A binder for this site has to cover hydrophobic side chains, satisfy the exposed backbone of a β-strand, and accommodate the lysines, arginines and acidic residues around them. The target is an autophagy-related protein from Pentapetalae, and the binder is a 93-residue minibinder.

Target sequence: MSTSSFKQEHDFEKRHAEAARIREKYPDRIPVIVEKAERSDIPNIDKKKYLVPADLTVGQFVYVIRKRIKLSAEKAIFIFVDNVLPPTGSLMSAIYDERKDEDGFLYVTYSGENTFG

Starting binder: DADSDFEFGVAQIFSKALRKAVRRALQLVEEQAPNYREEFRRLVRELSLSDLDIFRELLEVFLANMPLSPEQRRMIRTFIAIIDEERRRRRRQ

Predicted structure:
């Protein structure tokens, strides 16, 4: 069923309109929703909605998430899009173009485990 | 308004120069470019000490989170060594 609290809290029409408006205003950025995998013990993130530069790599975005959850250096973090680990060297814009939701947001889940579920 | 709820600070962590350098460094690793040491030294010279600190941390993140061949791992560890050498050199000057 739905695994995103953002989708549960906001109807499709509002999410779609918001993503479309933000893409028009900031065409060199992508709108990303970041959520914790439900069963992971990793710390919660303080913000869900991100405007990510199109030229940022997935690995750089992993670094951003690590800093926001204040994850200690020895702990691993993995991010997932559509339950798949995106290539760390890929551009976030390439992931967006291929995997964005029908509402116009890219949904990213993070976990302390390298398997989704 | 949608703008007020978005986190914009992602770009502020990474200077434009650093983002360009990171992309180029990852290209060098992907291509397994034979001149990668010289290419990377050129990137490092253009970056501030604060950018170099962040770059070093990013390279450690890549080592921990990228599927890398042994050769690619050696390249990234060489990049870290080049950063460490340059940081020491600048702090002595």

All the complexes here are computer models, so both the contacts and the binding outcomes are predictions, not measurements. Each mutant is built on and compared with the parent, meaning the best design up to that point.

## Mutant 1: V10L

When it comes to V10L, predicted binding stays about where it was. The binder's Val10, in helix 1, rests against target Pro53 and Val64. Leucine keeps both and also reaches Val52 and Phe61 of the target. Other contacts come and go elsewhere, and the extra reach brings no clear benefit, so the starting design remains the parent.

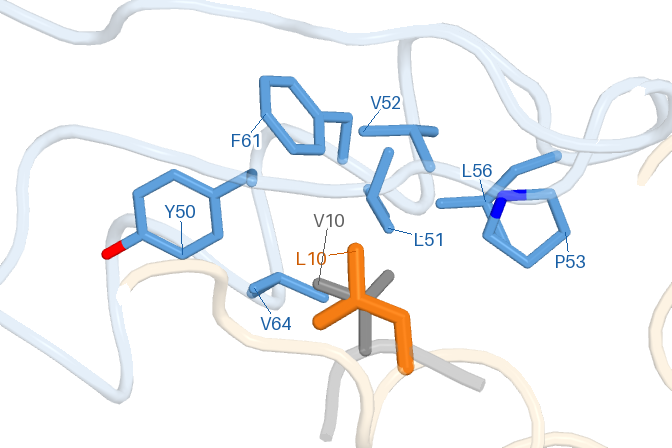
V10L with target Val52, Pro53, Phe61 and Val64, showing the old side chain in gray, the new one in orange and target residues in blue. These views use one predicted model apiece and draw its polar contacts as dashes; the description keeps to bonds found in a majority of the models.

## Mutant 2: I13K

Here's the takeaway for I13K: modelled binding holds steady. Ile13, in the binder's helix 1, only grazes target Tyr63 and Val64, and lysine is similarly distant from target Tyr63 and Lys67. The position is probably too peripheral for a charge to matter much. The parent keeps Ile13.

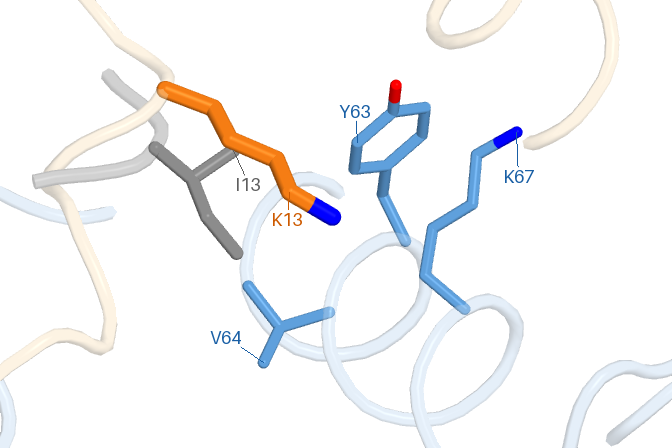
I13K with target Tyr63, Val64 and Lys67.

## Mutant 3: A11Q

The predicted effect of A11Q on binding is neutral. At this helix 1 position, glutamine preserves alanine's contact with target Pro53 and adds a hydrogen bond to target Arg29. Such a bond has to compete with water and restrain a flexible side chain, which may cancel its value. Ala11 stays.

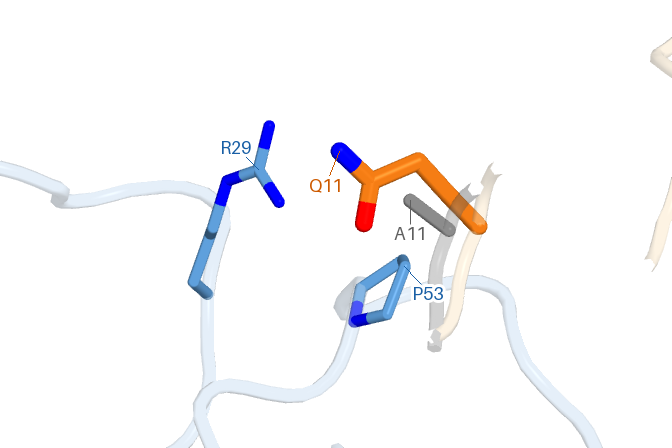
A11Q with target Arg29 and Pro53.

## Mutant 4: F6Y and E7D

For F6Y with E7D, the computed verdict is stabilizing. Both sit in the binder's N-terminal loop. Phe6 nestles among target Glu18, Ile22, Lys49, Tyr50, Leu51 and Phe105. Tyrosine retains that packing and hydrogen-bonds to Glu18, a natural partner for its hydroxyl, while its backbone bonds to target Lys47.

The binder's Asp7, like the glutamate before it, pairs with the backbone of target Lys49 and Leu51 and forms a salt bridge with target Arg68, though it no longer lies against Lys47 or Arg68. The bond to Glu18 is a plausible source of the gain, but neither substitution is tested alone. Both go into the new parent.

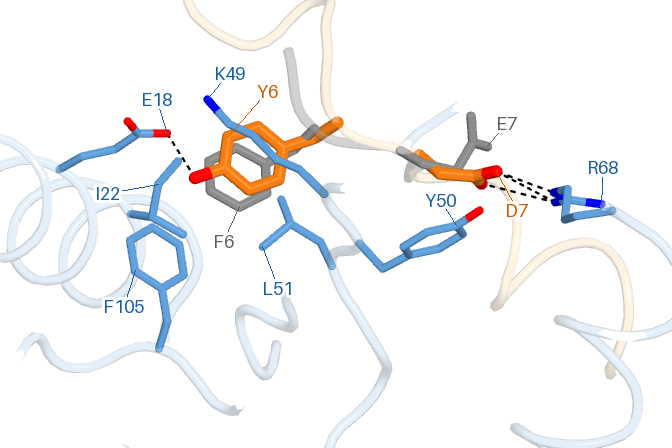
F6Y and E7D with target Glu18, Ile22, Lys49, Leu51, Arg68 and Phe105.

## Mutant 5: F14Q

With F14Q, the binder is expected to grip the target less well. Its Phe14, in the loop after helix 1, covers target Leu56, Gln60, Tyr63 and Val64. Glutamine hydrogen-bonds to the side chain and backbone of Gln60 but lets go of the others. The polar bonds apparently cannot repay the lost hydrophobic packing, and Phe14 stays.

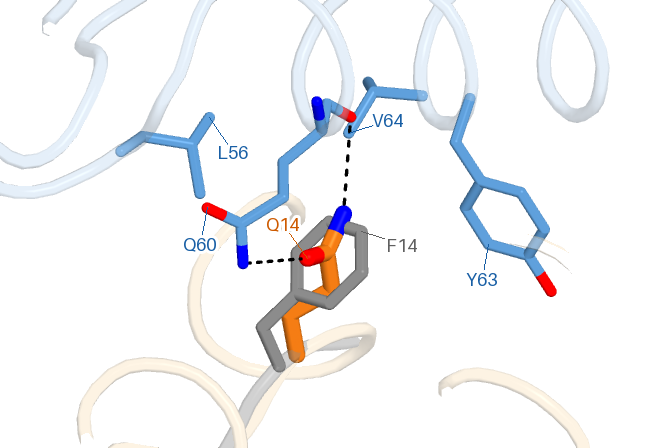
F14Q with target Leu56, Gln60, Tyr63 and Val64.

## Mutant 6: A64K and N65D

If the binder acquires A64K and N65D, the modelled complex is about as stable as before. In helix 4, Ala64 has no lasting target contact, whereas lysine reaches target Ala73 and Glu74 and bonds to the Ala73 backbone. Asp65 keeps asparagine's hydrogen bond to the backbone of target Ile77 and adds a salt bridge to target Arg66. The contacts don't explain the lack of a gain, and neither substitution is kept.

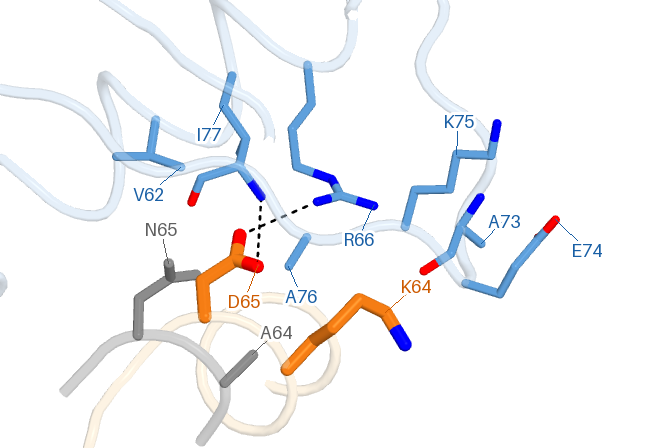
A64K and N65D with target Arg66, Ala73, Glu74 and Ile77.

## Mutant 7: N65D and M66F

As for N65D paired with M66F, predicted binding is essentially unchanged. The binder's Asp65 again engages target Arg66 and the Ile77 backbone. In the loop after helix 4, Met66 touches target Thr88, and phenylalanine extends that to target Gly59 and Val62. A broader footprint need not be a more favorable one, and the parent stands.

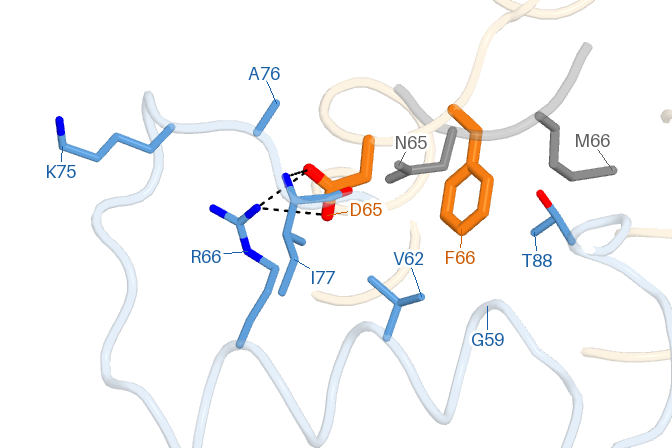
N65D and M66F with target Gly59, Val62, Arg66, Ile77 and Thr88.

## Mutant 8: F8E

The takeaway for F8E is that computed binding holds steady. Phe8, in the binder's helix 1, lies against target Tyr26 and Leu51, and glutamate retains only Leu51. This suggests that the ring's contact with Tyr26 contributes little overall. The substitution is not carried forward.

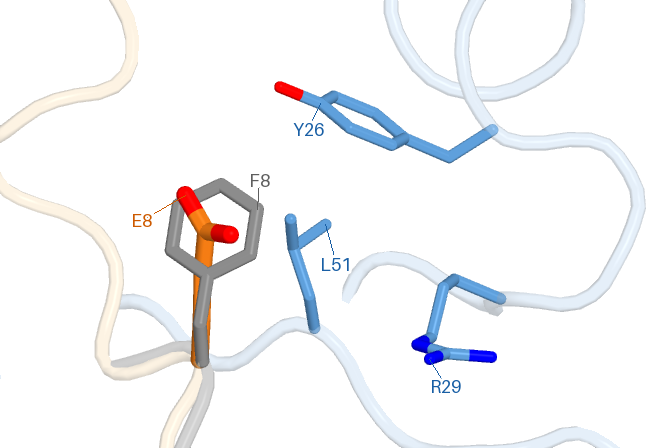
F8E with target Tyr26, Arg29 and Leu51.

## Mutant 9: F14W

F14W has a neutral effect on predicted binding. Tryptophan covers the same target residues as phenylalanine: Leu56, Gln60, Tyr63 and Val64. Taken with F14Q, this suggests that the patch favors a hydrophobic ring but offers nothing extra for a larger one. The parent retains Phe14.

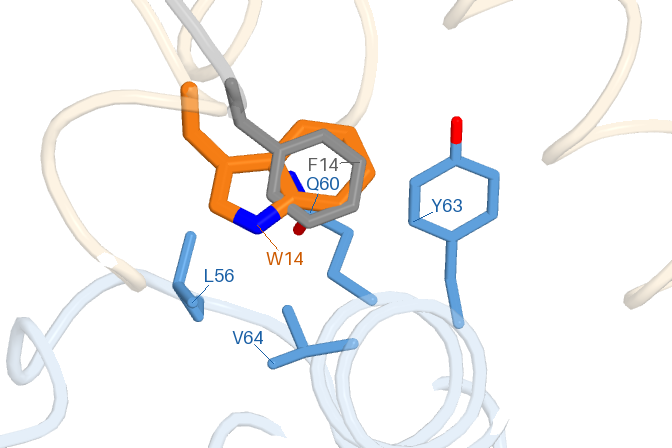
F14W with target Leu56, Gln60, Tyr63 and Val64.

## Mutant 10: N65D

For N65D alone, the modelled verdict is neutral. The binder's Asn65 hydrogen-bonds to the backbone of target Ile77, and here aspartate gives that up for a salt bridge with target Arg66. It looks like a roughly even trade in this parent, which stays as it is.

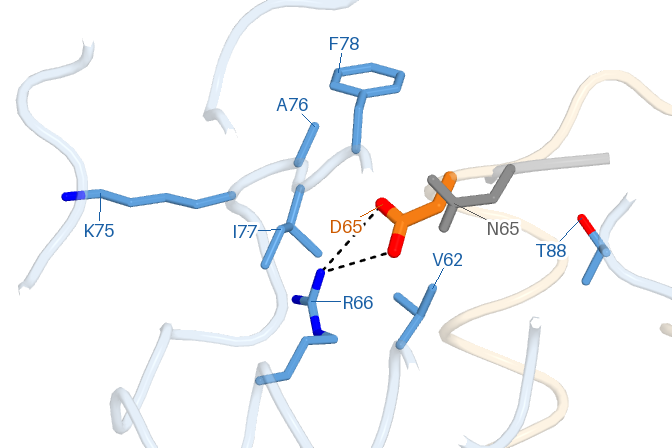
N65D with target Val62, Arg66 and Ile77.

## Mutant 11: R23K

With R23K, the binder's predicted grip is about the same. Its Arg23, in helix 2, leans on target Leu91, while lysine finds no consistent partner. Since losing the contact costs so little, arginine probably adds little here. Lysine is not adopted.

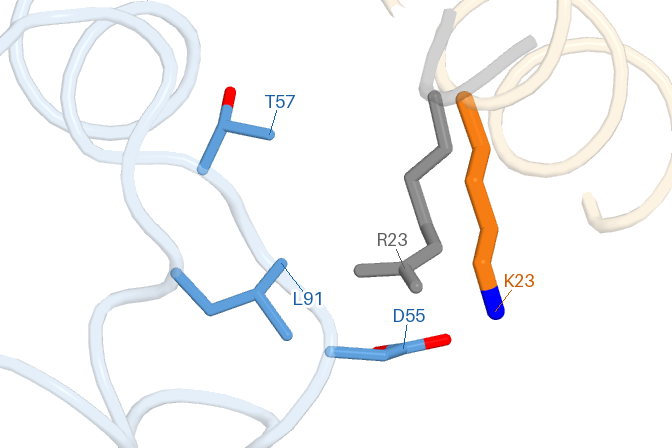
R23K with target Asp55, Thr57 and Leu91.

## Mutant 12: R23F

Give the binder R23F, and the complex is predicted to be more stable. Phenylalanine keeps arginine's contact with target Leu91 and also settles against target Thr57. A rigid, nonpolar ring likely suits the leucine side chain and threonine methyl group better than flexible, charged arginine or lysine does. R23F joins F6Y and E7D in the parent.

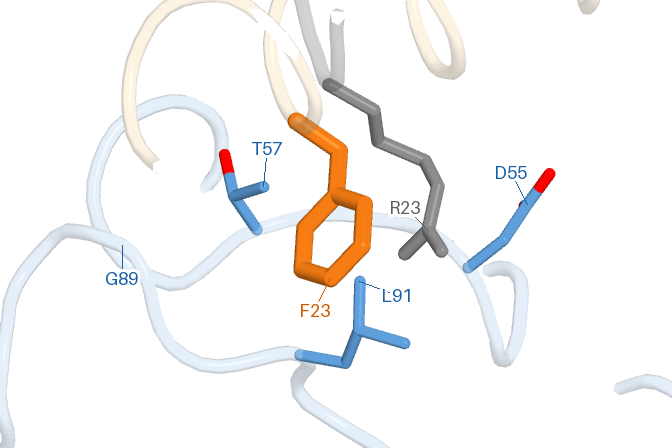
R23F with target Asp55, Thr57, Gly89 and Leu91.

## Mutant 13: F8S

When it comes to F8S, modelled binding stays roughly level. Serine, like glutamate earlier, keeps target Leu51 and loses target Tyr26. The backbone bond from binder Tyr6 to target Lys47 also disappears. Tolerance of two such different replacements suggests that the ring is dispensable, though the parent keeps it.

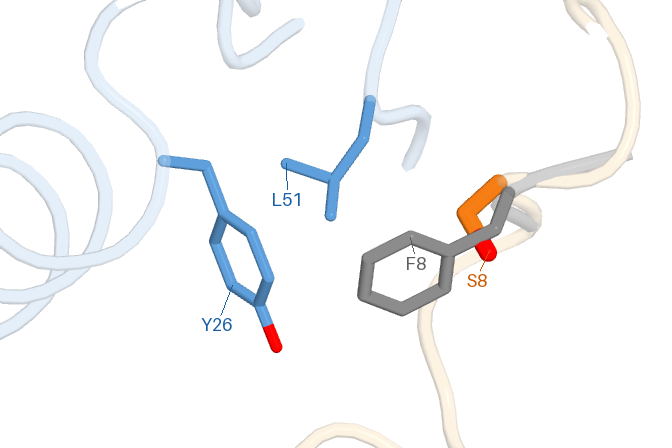
F8S with target Tyr26 and Leu51.

## Mutant 14: F62D

Here's the takeaway for F62D: predicted binding deteriorates sharply. Phe62, in the binder's helix 4, lies over target Gly59 and Thr88. Aspartate makes no sustained contact, and binder Asn65 loses its bond to the target Ile77 backbone. Glycine leaves room for a ring to approach closely, and a short, charged side chain probably leaves that surface uncovered. Phe62 stays.

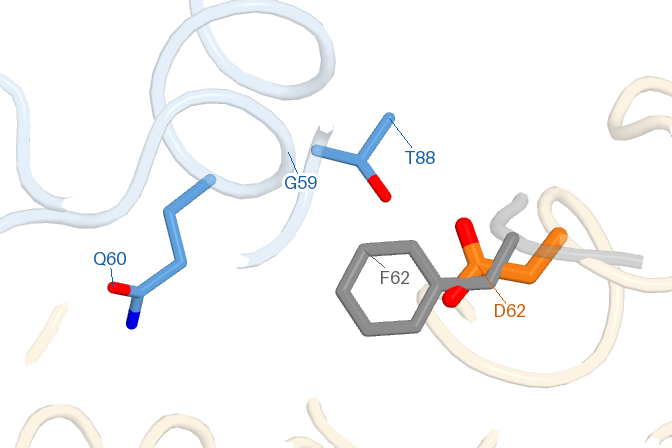
F62D with target Gly59, Gln60 and Thr88.

## Mutant 15: V10W and F62Y

The effect of V10W plus F62Y on computed binding is strongly negative. The binder's Val10 sits against target Pro53, Leu56 and Val64. Tryptophan keeps only Val64 and meets target Lys67 and Arg68 instead, as though too bulky for a space that accepts leucine. Binder Tyr6 also loses its backbone bond to target Lys47.

The binder's Tyr62 preserves packing with target Gly59 and Thr88 and adds a hydrogen bond to target Thr57. That makes tryptophan the likelier culprit, but the pair cannot settle the question. Neither is kept.

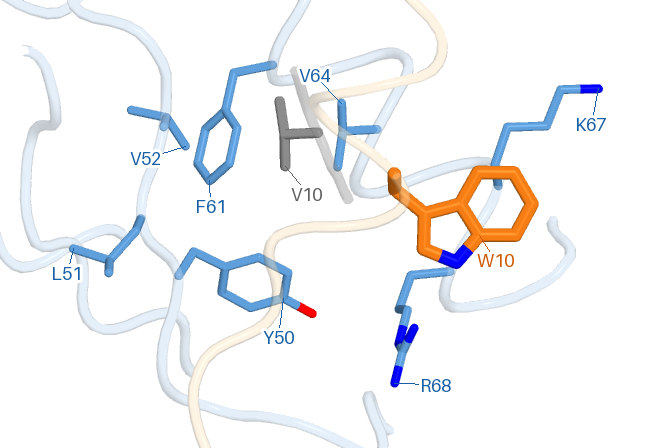
V10W with target Tyr50, Phe61, Val64, Lys67 and Arg68.

## Mutant 16: L26K

For L26K, the predicted verdict is severely destabilizing. Leu26, in the binder's helix 2, fits against target Thr57, Thr88 and Gly89, whereas lysine merely brushes Gly89. Along the same helix, Arg19, Val22 and Phe23 lose their packing against target Leu56, Gln60 and Thr57, respectively. A charge in this snug spot may unseat the helix, and the parent keeps Leu26.

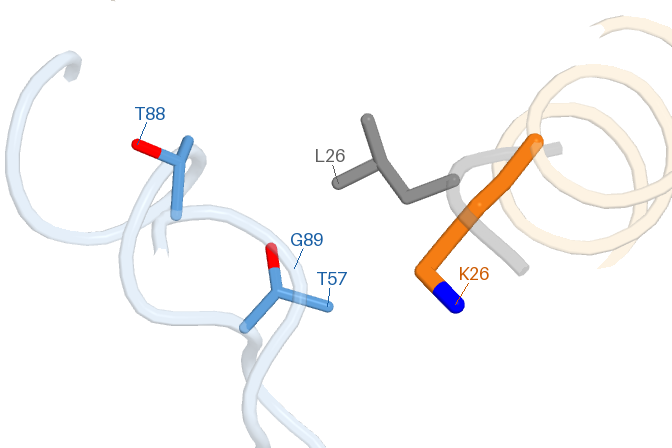
L26K with target Thr57, Thr88 and Gly89.

## Mutant 17: N65D

With N65D, now in the parent carrying Phe23, the binder is predicted to grip better. Its Asn65 hydrogen-bonds to target Arg66 and the Ile77 backbone, and aspartate replaces those bonds with a salt bridge to Arg66. The charges are well matched, but the same bridge forms in mutants 6, 7 and 10 without a gain. Only R23F separates this sequence from mutant 10, and the contacts don't explain the different result. N65D is carried forward.

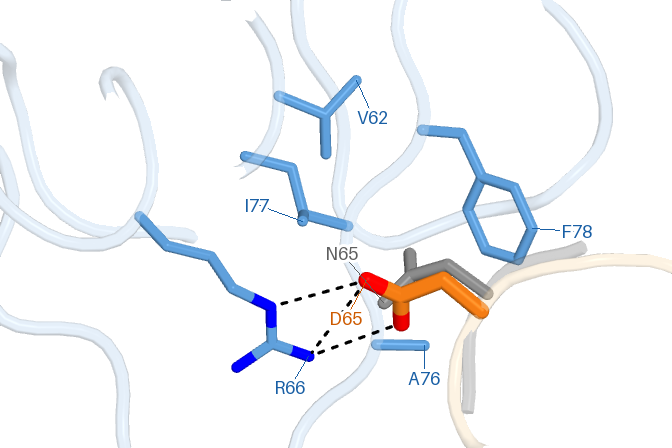
N65D with target Val62, Arg66, Ala76, Ile77 and Phe78.

## What this target wants

The best design overall carries F6Y, E7D, R23F and N65D: DADSDYDFGVAQIFSKALRKAVFRALQLVEEQAPNYREEFRRLVRELSLSDLDIFRELLEVFLADMPLSPEQRRMIRTFIAIIDEERRRRRRQ

It is predicted to bind far better than the starting design, and its interface is modelled with confidence.

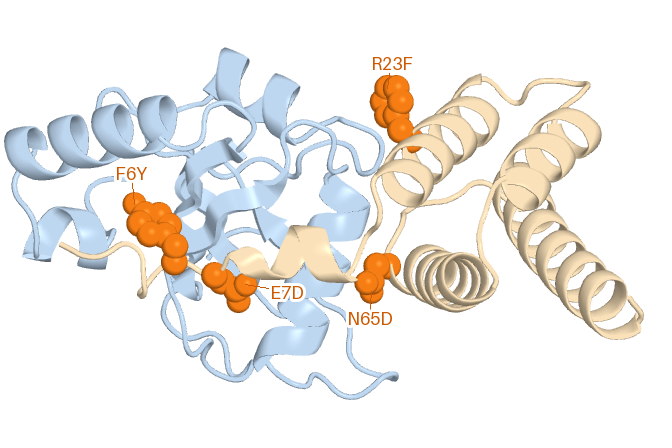
The whole final complex, with the target in pale blue, the binder in pale orange and the side chains changed by F6Y, E7D, R23F and N65D as orange spheres.

In the binder's N-terminal loop, the predictions favor Tyr6 and Asp7 as a pair. The ring sits among target Ile22, Leu51 and Phe105 with a hydrogen bond to Glu18, while its acidic neighbor pairs with the target strand and meets Arg68.

Across the rest of the interface, they favor well-fitted nonpolar side chains. That means valine or leucine at binder position 10, phenylalanine or tryptophan at 14, and Phe23, Leu26 and Phe62 over the target surface formed by Thr57, Gly59, Thr88, Gly89 and Leu91.

Acidic residues complement the surrounding positive charges. Binder Asp65 opposite target Arg66 is favored, though only in the Phe23 background. Binder Asp3, Asp5 and Glu57 also form salt bridges in the model, but no mutant tests their worth. Binder positions 8, 11 and 13 tolerate the polar replacements tried.

The predictions argue against trading the packing at binder positions 14, 26 or 62 for polar or charged groups such as glutamine, lysine or aspartate, and against combining Trp10 with Tyr62. An added hydrogen bond or salt bridge often leaves predicted binding unchanged, so preserve the hydrophobic fit first.